The starting design was a 75-residue helical minibinder, modelled against an anti-sigma factor antagonist. Nothing here was measured: both the structures and the effects on binding are computed predictions.

Target sequence: MEMLKVEKNETVLTLVINGNLDANGSRIAQTYIDEIINKDTHNEIELDFSKVSFLDSSGIGALVYLYKRLIERERNMRIKNVTGQPLEIINLLHIDQAIPINSR

Starting design: SVEDAIFELLELVAKPRLSKSQKKRFEELFKEIASASEEEVVDQLEEVVKKHPKYERNFEYLKEVLLIVIVVSNQ

Folding the sequences together gives this model.
């Protein structure tokens, strides 16, 4: 699992996630998450899931953790290009009622 | 029990594919967990981790998953 940083503009940071968000992928994601929370200043974080085929409870927890930390700091997050198993799990947990999924 | 519901839900989410009956079971577990208080859910997750050490590493992430279950259900 890796995250490719694609800076969209001064207020939006897009991260393209390449790989699965399982227990191992979530561990790797933790360092990116800590940097986004503590060192990055973009107001909106956009996660691109076009290359994510699997998402488990650890991965969902990492996404929710990041979201809550951003909201606390008056920042926001959205996730795009979610399909397949990740979309099924997100819908089953109703995560889309909290985090914008595939909006626009 | 809430403990058993948490464990079963975490095992289902880890599967690469859920059958129709497993998705129905997931929704039942979701409702059971959502009826508990946040304090009880956190306490019961700790019991699950004690019995299933594979979940200890990601405890904080798993706690966030369960807490959002409660928030979403109360909408």
């Amino acid at each position: 699992m890796e995250m490719l940083k694609v800076e969209k503009n001064e207020t939006v940071l897009t991260l393209v996630i390449n790989g699965n968000l399982d227990a191992n992928g979530s561990r790797i994601a933790q360092t990116y998450i800590d940097e986004i929370i503590n060192k990055d200043t973009h107001n909106e974080i956009e996660l691109d899931f076009s290359k994510v085929s699997f998402l488990d409870s650890s991965g969902i927890g990492a996404l929710v953790y990041l979201y809550k930390r951003l909201i606390e700091r008056e920042r926001n997050m959205r996730i795009k290009n979610v399909t397949g198993q990740p979309l099924e799990i997100i819908n089953l947990l109703h995560i889309d009622q909290a985090i914008p999924i595939n909006s626009r | 029990s809430v403990e058993d519901a948490i464990f079963e839900l975490l095992e289902l989410v880890a599967k690469p594919r859920l059958s129709k009956s497993q998705k129905k079971r997931f929704e039942e577990l979701f409702k059971e967990i959502a009826s508990a208080s946040e304090e009880e859910v956190v306490d019961q997750l700790e019991e699950v981790v004690k019995k299933h050490p594979k979940y200890e590493r990601n405890f904080e992430y798993l706690k966030e998953v369960l807490l959002i279950v409660i928030v979403v259900s109360n909408q």

The binder's fourth helix supplied much of the interface. Its Tyr61 lay against target Ser26, Gly61, Ala62 and Tyr65, its Glu64 formed a salt bridge with target Lys68, and its Leu62, Val65, Ile68 and Val72 made a nonpolar ridge. From the second helix, Phe26 and Phe30 covered a patch around target Leu92 and Leu93. Residues below belong to the binder unless marked as the target's.

The first mutant, Asn58 to Val with Gln75 to Met, was likely to bind far less avidly than the start. Asn58, in a loop, had hydrogen-bonded to target Ser58, whereas Gln75 only grazed target Gln97. The mutant could not be placed reliably on the target. Valine's side chain cannot make that hydrogen bond, a plausible cause, though the two substitutions were not separated.

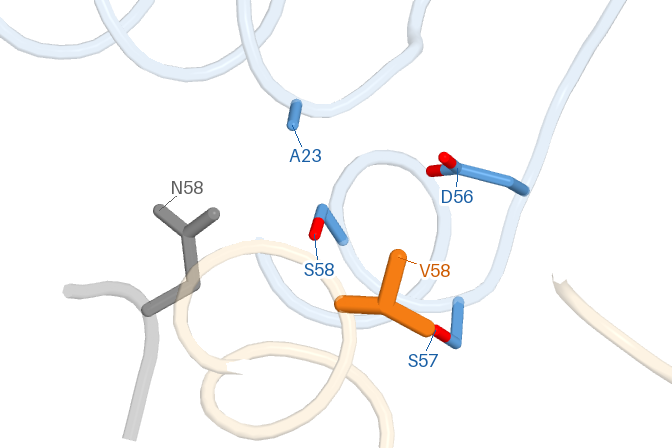
Asn58 to Val, overlaid on the earlier pose near target Ser57 and Ser58, with the old side chain gray, the new one orange and target residues blue. The close-ups each come from a single predicted structure, whose polar contacts are dashed; the description keeps to bonds found in a majority of the models.

There was reason to expect that Phe26 to Asp made binding neither stronger nor weaker. The ring had touched target Leu92 and Leu93, and aspartate reached only Leu92. Since even a small charged residue was tolerated, the ring probably contributed little.

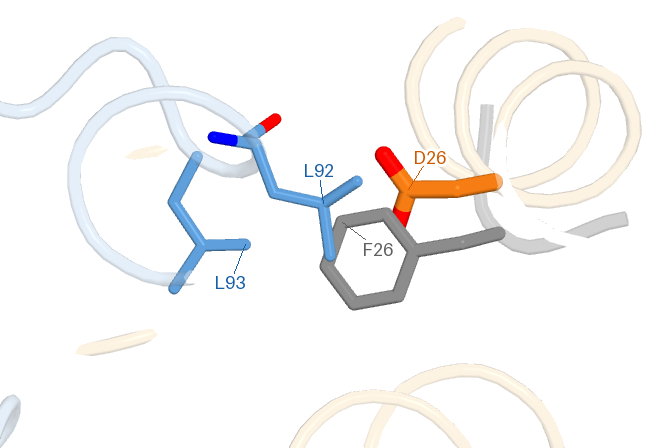
Phe26 to Asp beside target Leu92 and Leu93.

Following Gln75 to Ser, the binder was predicted to hold the target about as tightly as the start. Either side chain at the end of the chain merely brushed target Gln97, and the start remained the running best.

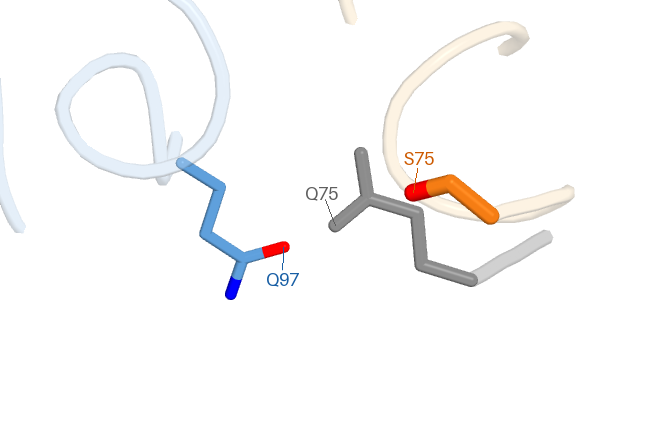
Gln75 to Ser near target Gln97.

The Val13 to Leu mutant was likely to bind far more avidly than the running best. On the first helix, valine had rested against polar target residues Asp56 and Ser57. Leucine, one carbon longer, exchanged the Asp56 contact for target Ile89, presumably a better partner for a hydrocarbon side chain. Leu13 was carried forward.

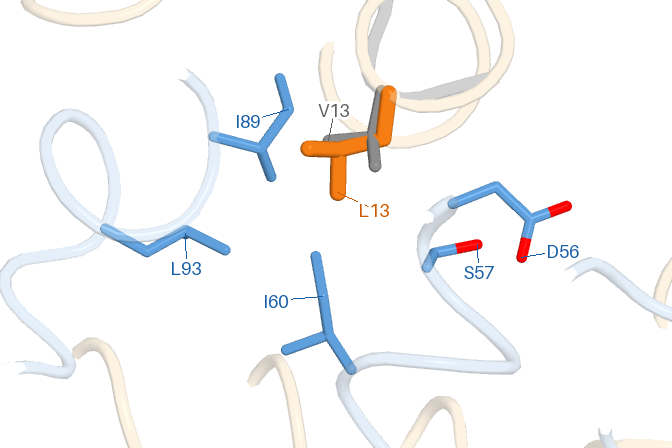
Val13 to Leu among target Asp56, Ser57, Ile60, Ile89 and Leu93.

There was reason to expect that Val65 to Phe made binding much stronger. In the fourth helix, phenylalanine kept valine's contacts with target Ser57 and Ile60 and extended to target Leu93, probably burying more nonpolar surface. Nearby, Asn58 traded its hydrogen bond to target Ser58 for one to the backbone of target Ala23. Phe65 joined Leu13 in the running best.

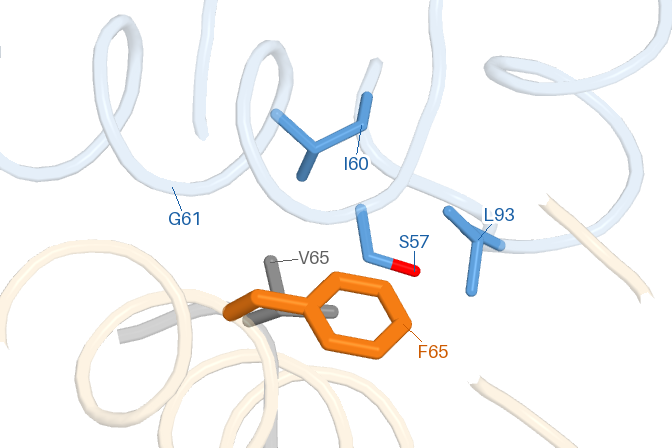
Val65 to Phe with target Ser57, Ile60, Gly61 and Leu93.

Following Phe65 to His, the binder was predicted to hold far less tightly. Histidine lost all three of phenylalanine's contacts and only skimmed target Gly61 and Val64, while neighbouring Glu64 also lost packing. A ring alone was apparently not enough, the smaller, polar imidazole being a poor match for this surface.

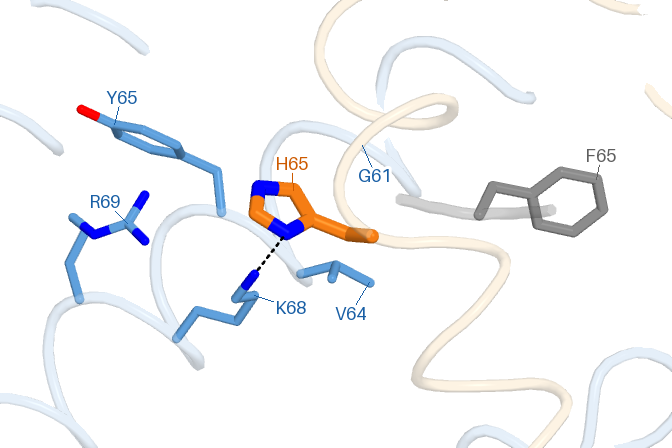
Phe65 to His near target Gly61 and Val64, with the old binder overlaid on the new pose.

The mutant combining Phe26 to Arg and Phe30 to His was likely to bind about as well as the running best. Arg26 kept target Leu92 but not Leu93, and His30 scarcely reached either. Lys23 lost its salt bridge to target Glu88, but new hydrogen bonds from Arg57 and Asn58 to target Gln30 may have compensated. Neither substitution was kept.

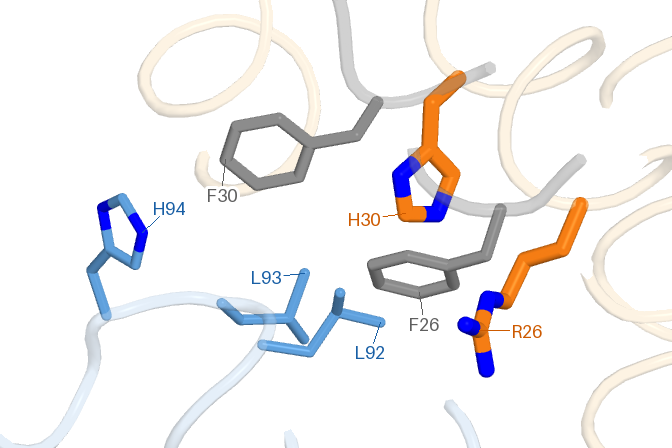
Phe26 to Arg and Phe30 to His beside target Leu92, Leu93 and His94.

Pro16 to Ile was expected to make binding weaker. Both residues made only glancing contact with target Phe54 and Gln85, so the contacts did not explain the drop. Proline restricts the backbone and may have helped shape this loop.

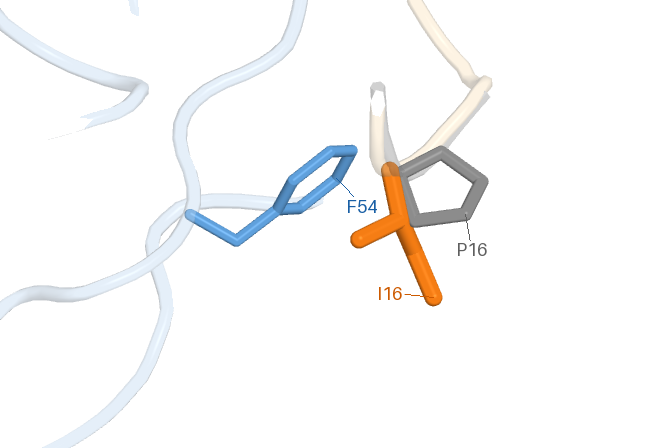
Pro16 to Ile near target Phe54.

Following Lys23 to Leu and Arg57 to Glu, predicted binding was about as tight as before. Leu23 gave up the salt bridge to target Glu88 and leaned on target Leu92. In the loop, Glu57 formed a salt bridge with target Arg27, replacing a like-charge pairing but losing a backbone hydrogen bond. Gains and losses may have cancelled, and the running best stood.

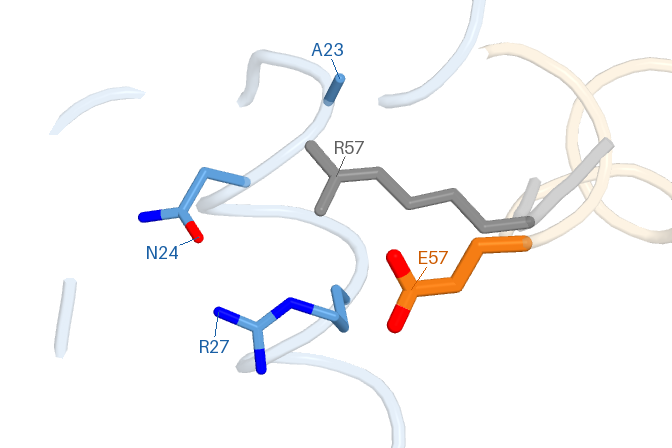
Arg57 to Glu with target Ala23, Asn24 and Arg27.

The mutant with Phe30 to Trp and Glu64 to Met was likely to bind far less avidly. Methionine preserved glutamate's packing but could not pair with the charge of target Lys68. Tryptophan, despite its size, hardly touched target Leu93, on which phenylalanine had rested. Either change, or both, could have been responsible.

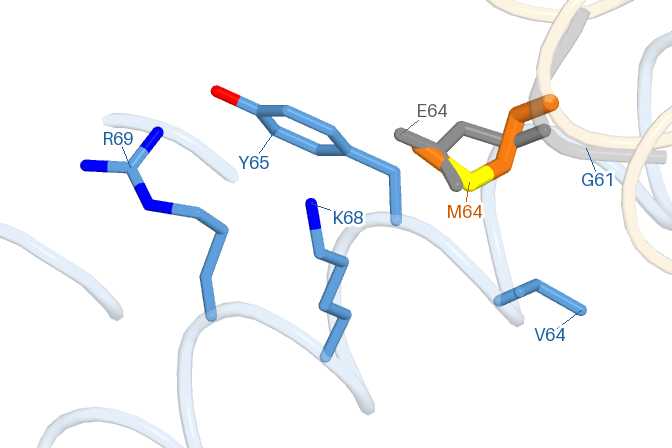
Glu64 to Met with target Val64, Tyr65, Lys68 and Arg69.

There was reason to expect that Glu27 to Phe with Asn58 to Leu made binding much weaker. Glu27, on the second helix, had only grazed target Leu92, but Asn58 had hydrogen-bonded to the backbone of target Ala23. No reliable pose emerged. This had now happened twice with a hydrophobic residue at 58, which suggested a need for its polar amide, although each mutant carried another substitution.

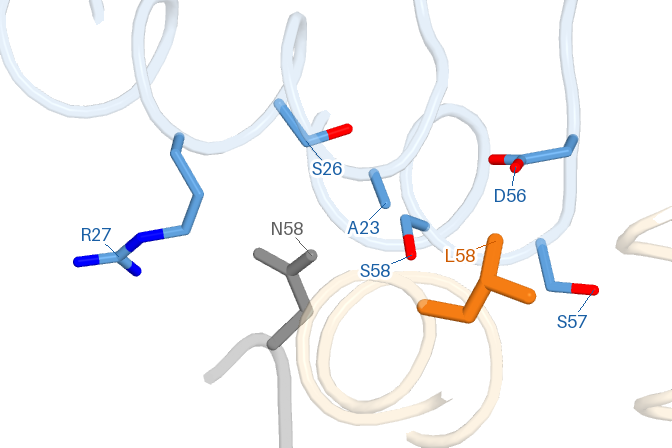
Asn58 to Leu, overlaid on the earlier pose near target Ala23, Arg27 and Ser58.

Following Leu18 to Ile, the binder was expected to hold about as tightly as the running best. Both isomers sat in a loop at the fringe of target Ile89 and Leu92, where moving a methyl branch apparently mattered little. Leu18 stayed.

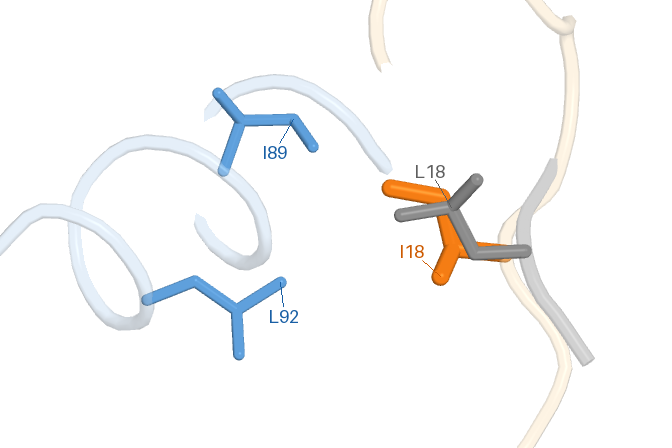
Leu18 to Ile near target Ile89 and Leu92.

The Gln75 to Lys mutant was likely to bind about as well as the running best and was not kept. Like glutamine and serine, lysine made only passing contact with target Gln97, and its charge found no partner on the target.

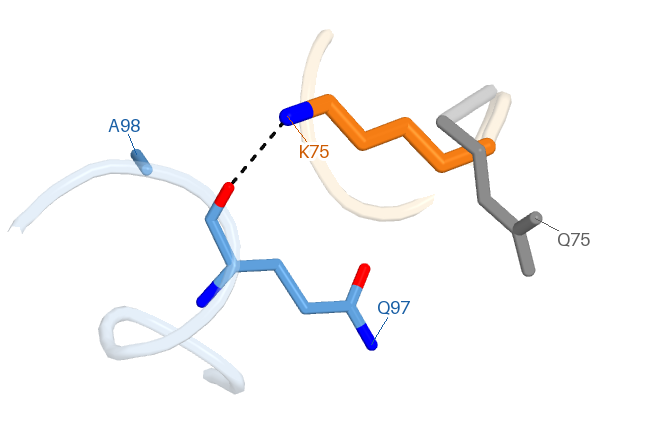
Gln75 to Lys near target Gln97 and Ala98.

There was reason to expect that Pro16 to Ala made binding much weaker. The faint contacts with target Phe54 and Gln85 persisted and again offered no explanation. With both a bulky and a small replacement faring worse, proline's backbone constraint seemed more relevant than its size.

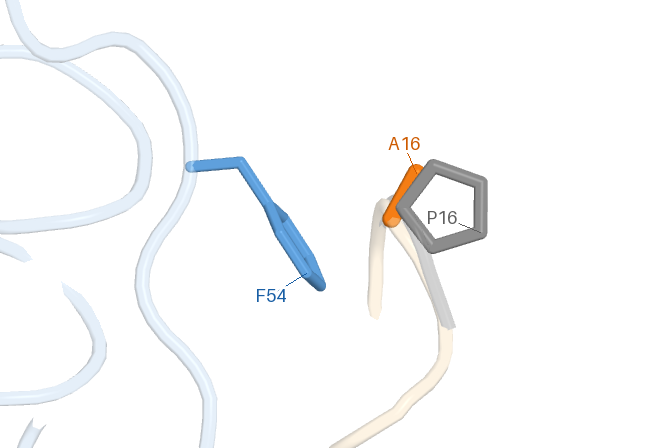
Pro16 to Ala near target Phe54.

Following Ala14 to Trp, modelled binding was far less tight. Alanine, on the first helix, had lain just within reach of target Phe54 and Asp56. Tryptophan met target Ala23, but Leu62 lost contact with target Ser58, so the large indole may have disturbed the seating of the fourth helix.

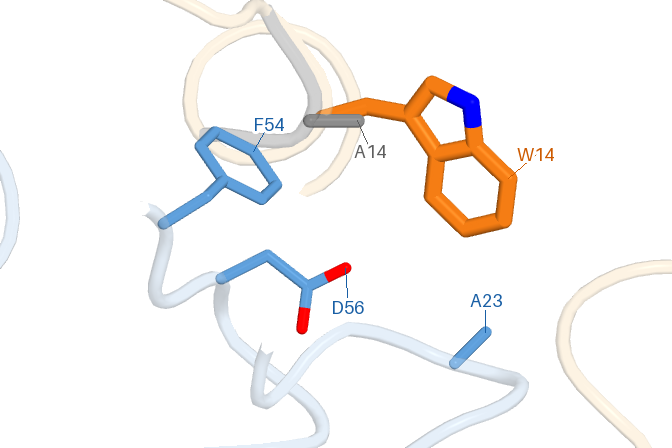
Ala14 to Trp with target Ala23, Phe54 and Asp56.

The Leu13 to Tyr mutant was likely to bind far less avidly. Tyrosine retained target Ile89 and added target Asp56 and Ser57, yet Phe26 came away from target Leu93 and Ile68 from target Ile95. Valine had perhaps been too short for this site, and tyrosine too bulky or polar.

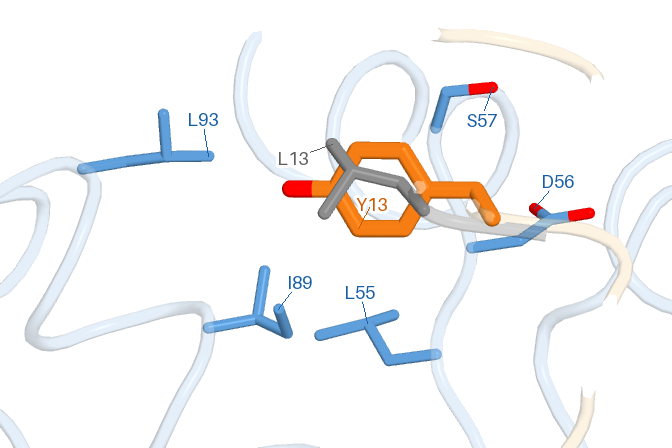
Leu13 to Tyr among target Asp56, Ser57, Ile89 and Leu93.

There was reason to expect that Phe26 to Val with Phe30 to Ala made binding stronger. Valine still covered target Leu92 and Leu93, while alanine largely withdrew. Leu13 now reached target Leu93, and Lys23 and Glu27 met target Leu92. Trimming the rings may have let neighbouring residues settle onto this patch, though neither substitution could be credited alone. Both entered the running best.

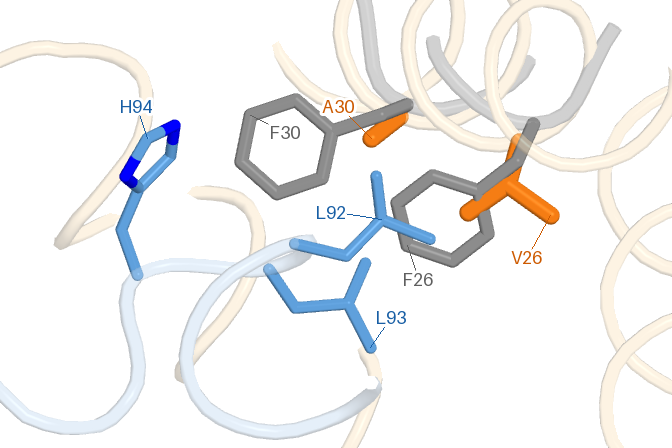
Phe26 to Val and Phe30 to Ala beside target Leu92, Leu93 and His94.

Following Tyr61 to His and Glu64 to Asp, the binder was predicted to hold about as tightly as the running best. The shorter Asp64 lost the salt bridge to target Lys68 and touched only target Gly61. His61 left target Gly61 and Tyr65 for target Arg27 and Ser58 and hydrogen-bonded to target Gln30, possibly offsetting that loss. The pair was not kept.

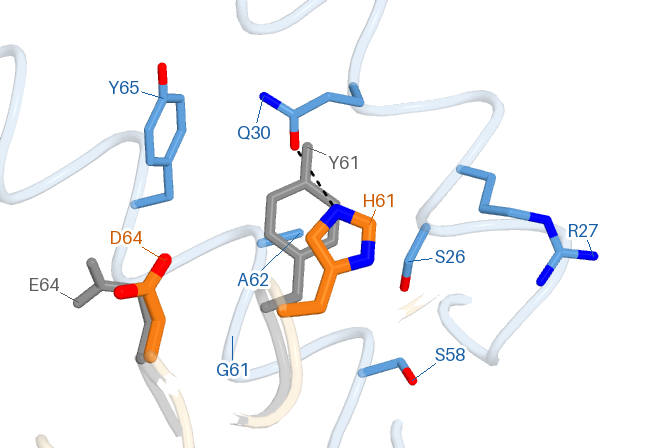
Tyr61 to His and Glu64 to Asp with target Ser26, Arg27, Gln30, Ser58, Gly61 and Tyr65.

The best design overall carried Val13 to Leu, Phe26 to Val, Phe30 to Ala and Val65 to Phe. Its interface was modelled with confidence, and it was predicted to bind far better than the start.

Final design: SVEDAIFELLELLAKPRLSKSQKKRVEELAKEIASASEEEVVDQLEEVVKKHPKYERNFEYLKEFLLIVIVVSNQ

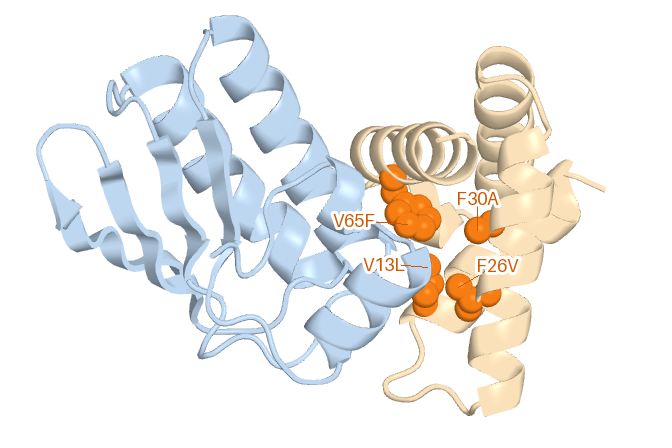
The final complex, with the target pale blue, the binder pale orange and side chains that differ from the start as orange spheres.

Against this target, the predictions favored well-fitted nonpolar side chains over the surface formed by target Ile60, Ile89, Leu92 and Leu93. The clearest preferences were leucine at binder position 13, over valine or tyrosine, and phenylalanine at 65, over valine or histidine. Small nonpolar residues at 26 and 30 helped as a pair. Around this core, the best design kept Asn58 hydrogen-bonded to target Ala23 and Arg27, Tyr61 against target Gly61 and Ala62, and Glu64 paired with target Lys68, although histidine at 61 with aspartate at 64 did about as well. The predictions argued against replacing Pro16, against a bulky residue at 14 and, less certainly, against a hydrophobic one at 58 or the combination of Trp30 and Met64.